Student: What is the target?

Tutor: An OB domain-containing protein from a Thermoprotei archaeon. The site spans a helix, several strands and a loop near the N-terminus.

Student: The target sequence is MDEILNFSKVFFPVYIRELLDSPIELEEGKPVLKIEVNNFIFRVRRIRVVAEVSDSREGSRWIDYTLQDGTGEIILRVWHNTSGTSTPLLELENIYIIFGFFKEFKGFRYISPIIVREYNRGDLEAWYQQIELTRKAILKTLTV

The starting minibinder is KIYLDAPSLKKEVKRLLKSMKKFFDENGLDFEKYFEKMDIHVVSEPGLKPVIIIYFEDLPDKFLEKLDIYLFEKGFNAVLINN

Modelled complex:
């Protein structure tokens, strides 16, 4: 029996693979990911990822950026509306840290950003280690 | 309550508390009231930023989200959890 931890209200650091593969549960009509970490289920909706932009495709209502972090690829959808001041135009081959919402529509999974910032490529290896240390730290607080 | 992996992490905690108090003041929240119910865990490994886990009681969701971003921009690696 896996214990469930609810992180749906915080921007939780994740791998793109987890956004692609984790089961979804609807909570008040909103998709929530059920990410398995050891014997626990982390319920996640707000996410924090570090990824490289590998492609972009501009449509009439939004720009789709393809993000990749070595575990998978996912679309970051940036709407053209007037409140887009929180998300600048992203450059191919640059690395960004993204705070956003996980979204799903008819099987299509994507990220809706809130904040996007440039991230130093030299720090990328440390980011993966930080994800693992963060998870280890959380689990340690539950057993102590 | 504050739980540290090592005494050397006290400086990081002081910086964290100062930053959180500023955030609470700017948003009209009573820091001391929330601090009484906080549990803060700070974990470190060589070569990595300390990881901070903060458990809150009853912080409204919108402030939890804003604080998360605020602490990131202040250079903290923190995860905020509402019990």
């Amino acid at each position: 029996m896996d214990e469930i931890l609810n992180f749906s209200k915080v921007f939780f650091p994740v791998y793109i693979r987890e956004l692609l593969d984790s089961p979804i549960e609807l909570e008040e009509g909103k998709p929530v990911l059920k990410i398995e970490v050891n014997n626990f289920i982390f319920r996640v909706r707000r996410i924090r990822v570090v990824a490289e932009v590998s492609d972009s495709r501009e449509g009439s209502r939004w720009i789709d950026y393809t993000l990749q972090d070595g575990t998978g690829e996912i679309i970051l959808r940036v709407w053209h509306n007037t409140s887009g001041t929180s998300t600048p135009l992203l450059e191919l081959e640059n690395i960004y840290i993204i705070f956003g919402f996980f979204k799903e529509f008819k099987g299509f999974r994507y990220i809706s950003p809130i904040i996007v910032r440039e991230y130093n490529r030299g720090d990328l290896e440390a980011w993966y280690q930080q994800i693992e240390l963060t998870r280890k730290a959380i689990l340690k607080t539950l057993t102590v | 309550k504050i739980y540290l992996d090592a005494p050397s992490l006290k400086k990081e905690v002081k910086r964290l508390l100062k930053s959180m108090k500023k955030f609470f003041d700017e948003n009209g929240l009573d820091f001391e009231k929330y601090f009484e119910k906080m549990d803060i865990h700070v974990v470190s490994e060589p070569g990595l930023k300390p990881v901070i886990i903060i458990y809150f009681e009853d912080l409204p969701d919108k402030f939890l989200e804003k604080l998360d971003i605020y602490l990131f921009e202040k250079g903290f690696n923190a995860v905020l959890i509402n019990n």

How are substitutions judged?

Tutor: Each variant is compared with the parent, the best design so far. All structures and effects on binding are computed, not measured.

Student: What does D61E+L80R do?

Tutor: Predicted binding is about unchanged, so the parent stays. In binder helix 3, the longer E61 trades a salt bridge with target K9 for one with R46. On strand 4, L80 only grazes target V10, whereas R80 hydrogen-bonds to the backbone of K9. Binder D68 loses its salt bridge to target R48, so gains and losses may cancel.

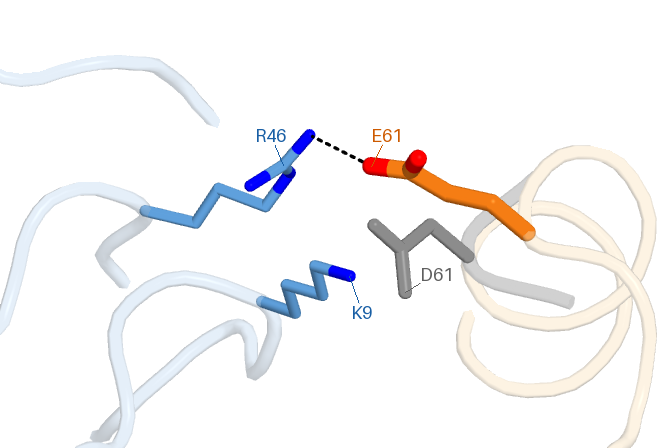
D61E beside target K9 and R46, with the old side chain gray, the new one orange and target residues blue. Throughout, dashed lines are the polar contacts of just the one model drawn; the text follows the consensus of the predictions, so the two can differ.

Student: And H41F+K49Q?

Tutor: A predicted gain, and this becomes the parent. On strand 2, F41 keeps the histidine's packing on target T141 and reaches V144. In a binder loop, Q49 retains the backbone hydrogen bond to target Q130 and adds a hydrogen bond to R121. Neutral glutamine plausibly suits an arginine neighbor better than lysine does, though either substitution could be responsible.

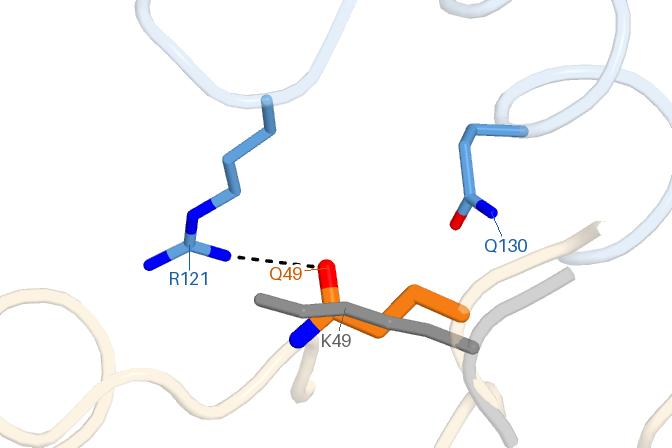
K49Q with target R121 and Q130.

Student: What about V43F+E73K?

Tutor: It is predicted to bind better, and both substitutions carry forward. On strand 2, valine touches target A137, while the larger F43 also covers K140 and T141. In helix 3, K73 replaces a salt bridge to target R117 with a like-charge pairing. That looks unfavorable, so I suspect the ring helps, but its effect is not isolated.

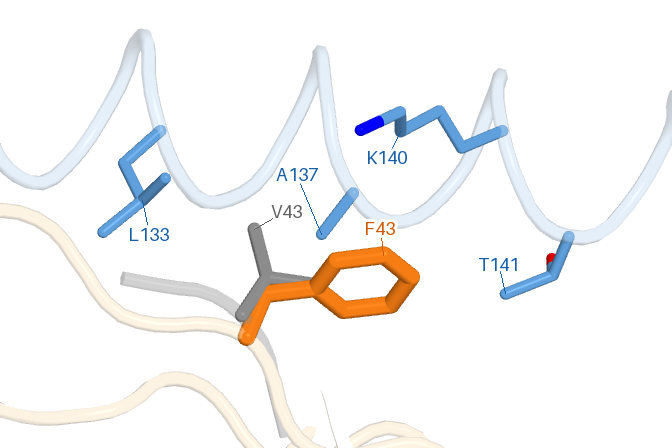
V43F with target L133, A137, K140 and T141.

Student: How does L80F fare?

Tutor: The predicted effect is negative, and L80 stays. The ring rests on target V10, which leucine hardly reaches, but binder Q49 and E65 lose their packing on target R121 and R46. The new contact may come at the cost of fit elsewhere.

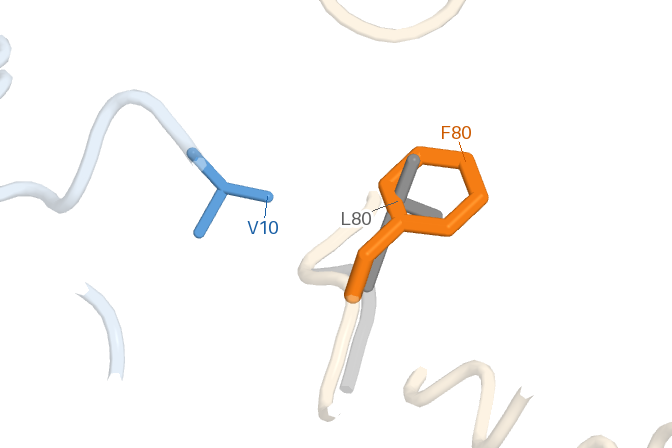
L80F near target V10.

Student: And Q49K+K73E?

Tutor: A predicted loss, so neither reversion is kept. E73 restores the salt bridge to target R117, but K49 gives up both hydrogen bonding and packing with target R121. This suggests that the glutamine's contacts matter more than that bridge.

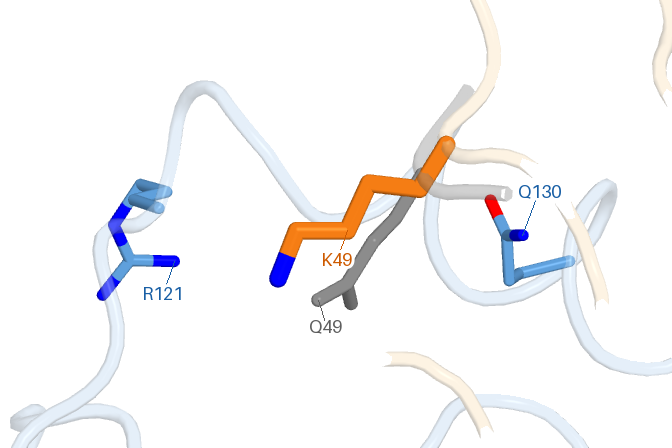
Q49K with target R121 and Q130.

Student: What happens with L48M+L64V?

Tutor: It is predicted to bind far worse and is dropped. In the binder loop, M48 keeps leucine's packing on target Q129 and L133 and adds Q130. In helix 3, the shorter V64 largely withdraws from target V10. Valine also favors helices less than leucine, which may contribute, but the two effects cannot be separated.

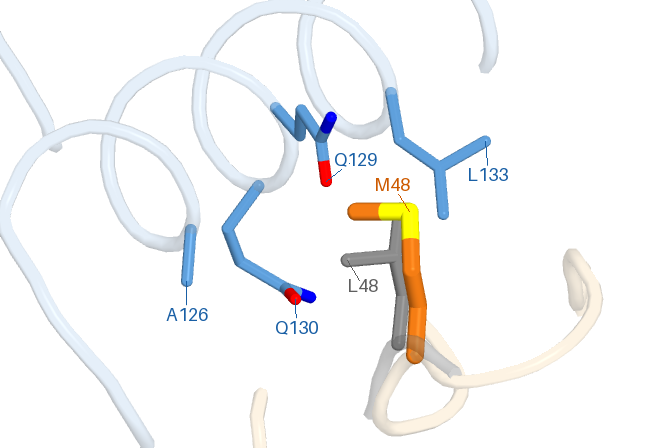
L48M with target A126, Q129, Q130 and L133.

Student: And E65L+A78V?

Tutor: The predicted effect is neutral, and the parent stands. In helix 3, L65 still lies against target F11 but cannot form a salt bridge with R46; binder D61 forms one instead, perhaps compensating. On strand 4, V78 preserves alanine's backbone hydrogen bond to target R48.

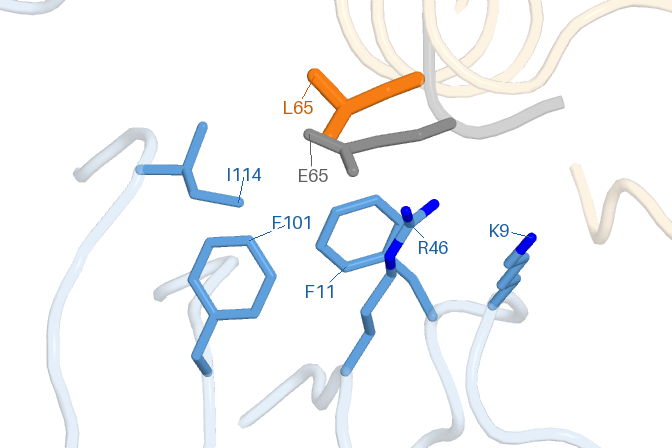
E65L with target K9, F11, R46, F101 and I114.

Student: What about F43I+L64Y?

Tutor: Little predicted change, so neither is adopted. I43 retains target A137 but loses K140 and T141, while Y64 covers target K9 as well as V10. Binder D5 also regains a salt bridge to target K140. These additions may offset losing the ring.

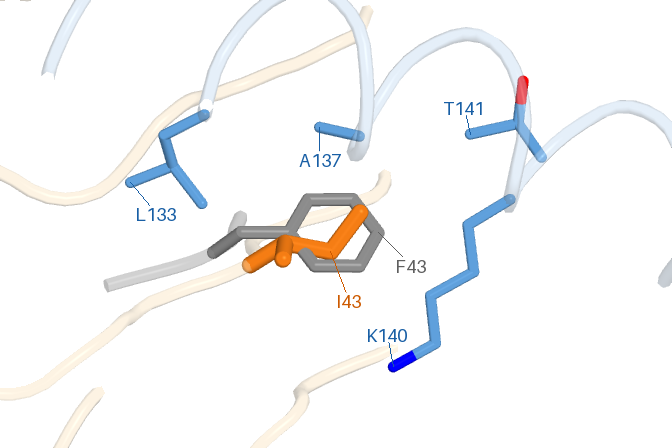
F43I with target L133, A137, K140 and T141.

Student: And D61T?

Tutor: A large predicted loss, so D61 remains. Aspartate lies against target K9, whereas threonine scarcely reaches K9 or R46. Since glutamate is tolerated here alongside L80R, a negative charge probably suits this basic patch. Threonine's branched side chain may also disfavor the helix.

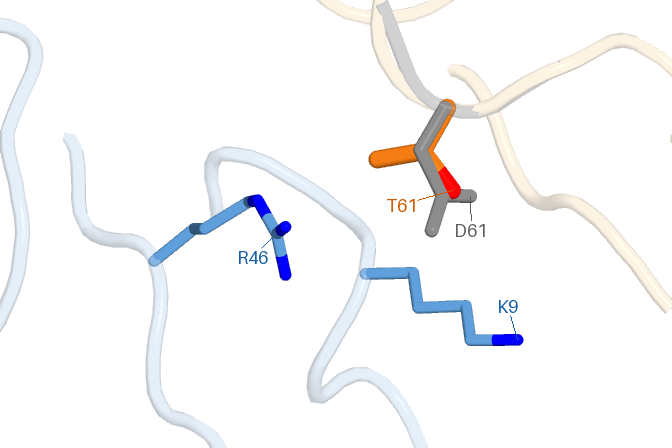
D61T near target K9 and R46, with the old binder superimposed on the new pose.

Student: What does E45W+F72R do?

Tutor: The predicted effect is strongly negative, with no reliable placement of the binder, and the variant is discarded. In the parent, loop residue E45 touches target L133 and pairs with K136, while F72 in helix 3 sits on target I97, F99 and I115. A charge on that hydrophobic patch could be costly, as could tryptophan's bulk, but the new contacts are unknown.

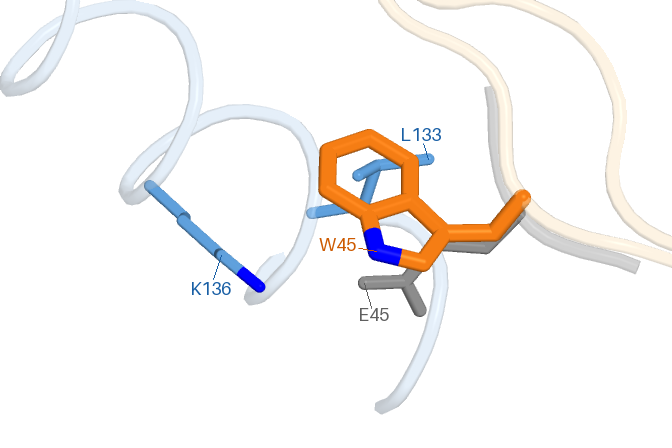
E45W near target L133 and K136, with the variant superimposed on the earlier design's pose.

Student: And E45G?

Tutor: Predicted binding holds about level, and the parent stays. Glycine loses the salt bridge to target K136 and most contact with L133, so the glutamate side chain appears dispensable.

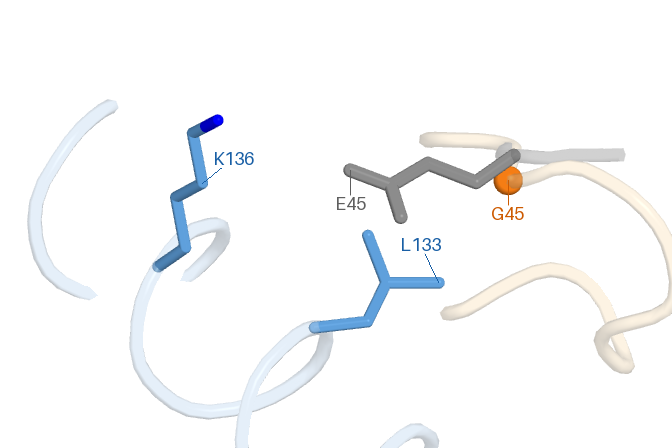
E45G with target L133 and K136.

Student: How about Q49K+E65W?

Tutor: It is predicted to bind much worse and is set aside. K49 again loses target R121. W65 packs against target F11, R46 and I114 but forfeits the R46 salt bridge. Leucine also lacks that bridge in a neutral variant, so tryptophan's size or the return of lysine seems a likelier cause.

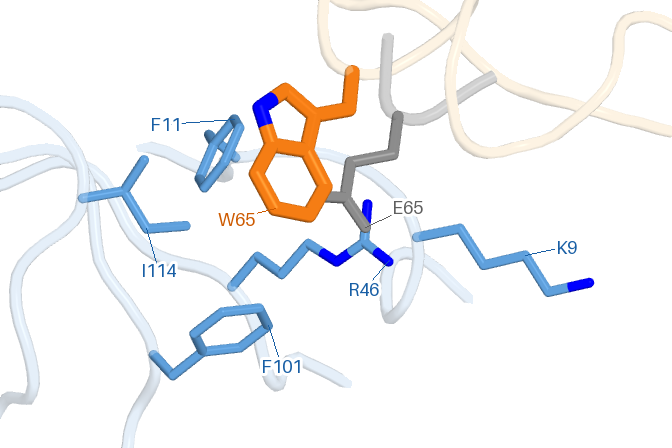
E65W with target K9, F11, R46, F101 and I114.

Student: And F72D+K73Y?

Tutor: A large predicted loss, leaving the parent in place. D72 forms salt bridges with target R117 and R121 and still touches F99, but leaves I97 and I115. Y73 removes the like-charge pairing yet only brushes target R117. Better charge matching apparently cannot replace the ring's hydrophobic packing, although tyrosine may share the blame.

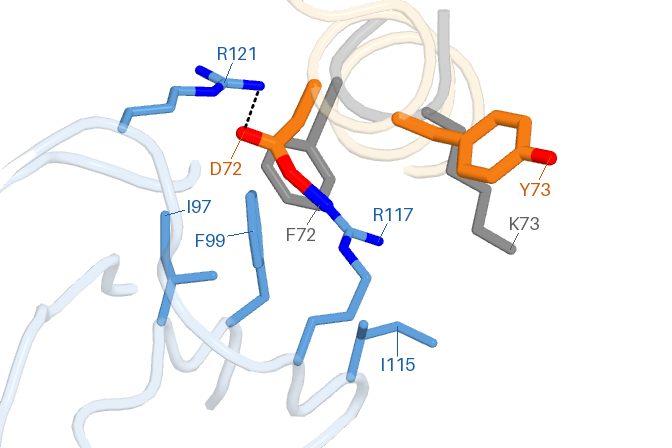
F72D and K73Y with target I97, F99, I115, R117 and R121.

Student: What about F43Y+E45A?

Tutor: It is predicted to bind about as well and is not carried forward. Y43 keeps target A137 and K140 but not T141. A45 still touches target L133 without pairing with K136, further evidence that this salt bridge matters little.

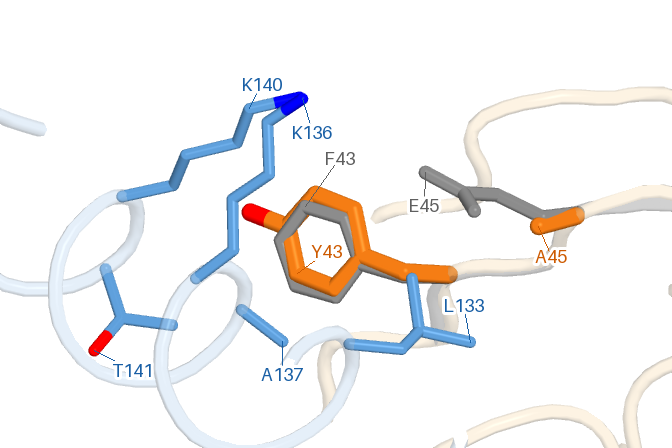
F43Y and E45A with target L133, K136, A137, K140 and T141.

Student: And L48I+D68N?

Tutor: The predicted effect is strongly negative, so both are dropped. I48 keeps target Q129 and L133 and adds Q130. In helix 3, neutral N68 packs on target F11 but loses aspartate's hydrogen bond to that residue's backbone, its salt bridge to target R48 and its contact with V10. That may explain the loss, but D68's polar contacts also vanish with E65L+A78V at no net cost, and both variants replacing binder L48 fare poorly.

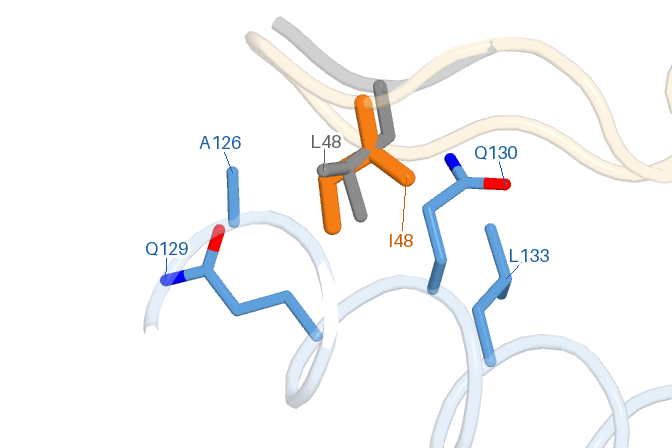
L48I with target A126, Q129, Q130 and L133.

Student: What does A78L do?

Tutor: It is predicted to bind worse, so alanine stays. The backbone hydrogen bond to target R48 survives, but leucine adds no packing, and binder D68 loses its salt bridge to that arginine. With valine tolerated alongside E65L, leucine may simply be too long; the contacts do not settle it.

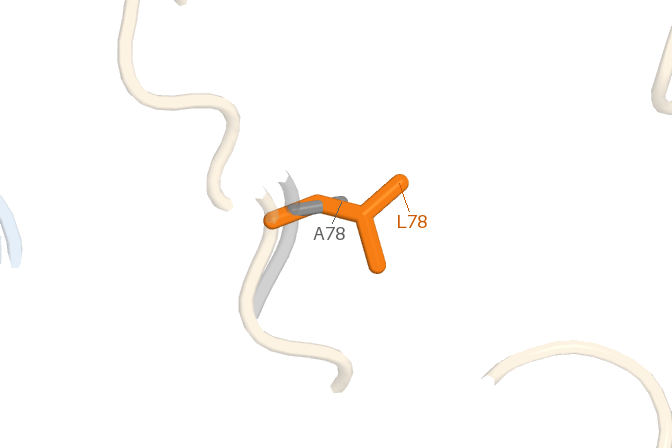
A78L, with no target residue close enough to be drawn.

Student: And N77F?

Tutor: The predicted effect is positive, making this the parent. On strand 4, asparagine's hydrogen bond to target R48 gives way to a ring nestled against target P13, W127, Q130 and T134. Burying this partly hydrophobic surface probably outweighs the lost bond, and here the gain belongs to a single substitution.

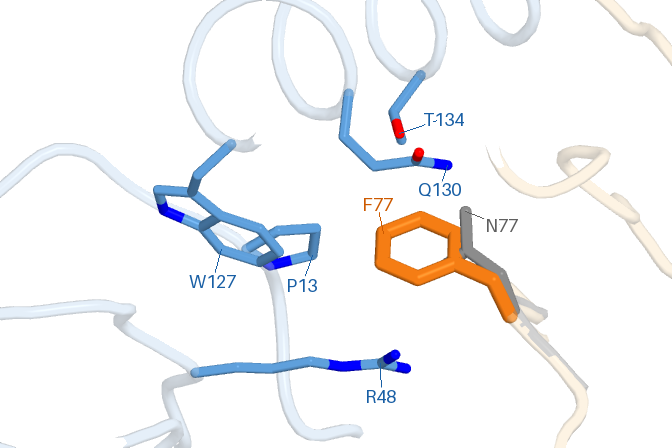
N77F with target P13, R48, W127, Q130 and T134.

Student: What about F41N+K73E?

Tutor: No appreciable predicted change, so the parent remains. N41 touches target T141 as phenylalanine does. E73 forms a salt bridge with target R117, which lysine now only skims, while binder F72 loses target I115. Unless the effects cancel, neither position is very demanding, which points toward Q49 in the earlier results.

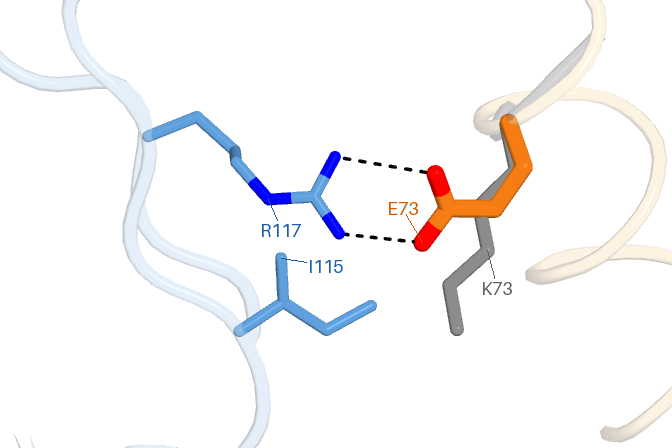
K73E with target I115 and R117.

Student: Which design is best overall?

Tutor: The one carrying H41F+V43F+K49Q+E73K+N77F, predicted to bind far better than the start, with a confidently modelled interface.

Its sequence is KIYLDAPSLKKEVKRLLKSMKKFFDENGLDFEKYFEKMDIFVFSEPGLQPVIIIYFEDLPDKFLEKLDIYLFKKGFFAVLINN

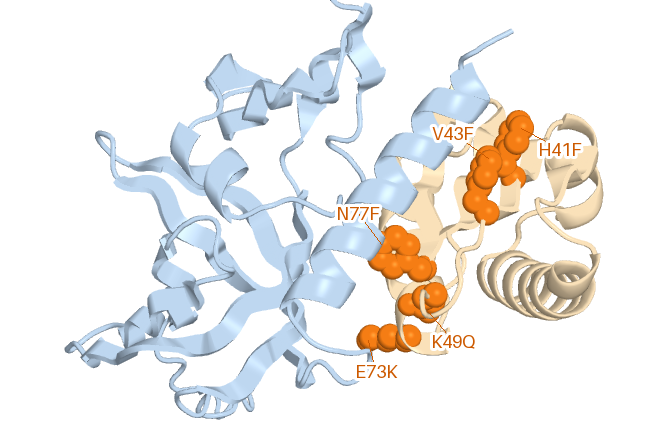
The final complex, with the target pale blue, the binder pale orange and side chains that differ from the start as orange spheres.

Student: What does this target want from a binder?

Tutor: The predictions favor hydrophobic packing supported by well-placed polar groups. The clearest case is phenylalanine at binder position 77, against target P13 and W127. Paired substitutions also support F72 on target I97, F99 and I115, neutral Q49 beside target R121 and, less firmly, F43 along the target helix. They favor an acid at binder position 61 near target K9 and R46, and tentatively keeping binder L48, D68 and a large side chain at 64.

Binder positions 41, 45 and 73 seem more forgiving, and salt bridges to target K136 and R117 appear optional. The predictions argue against threonine at 61, leucine at 78 and phenylalanine at 80 and, from paired changes only, against lysine at 49, tryptophan at 65 or a charge at 72.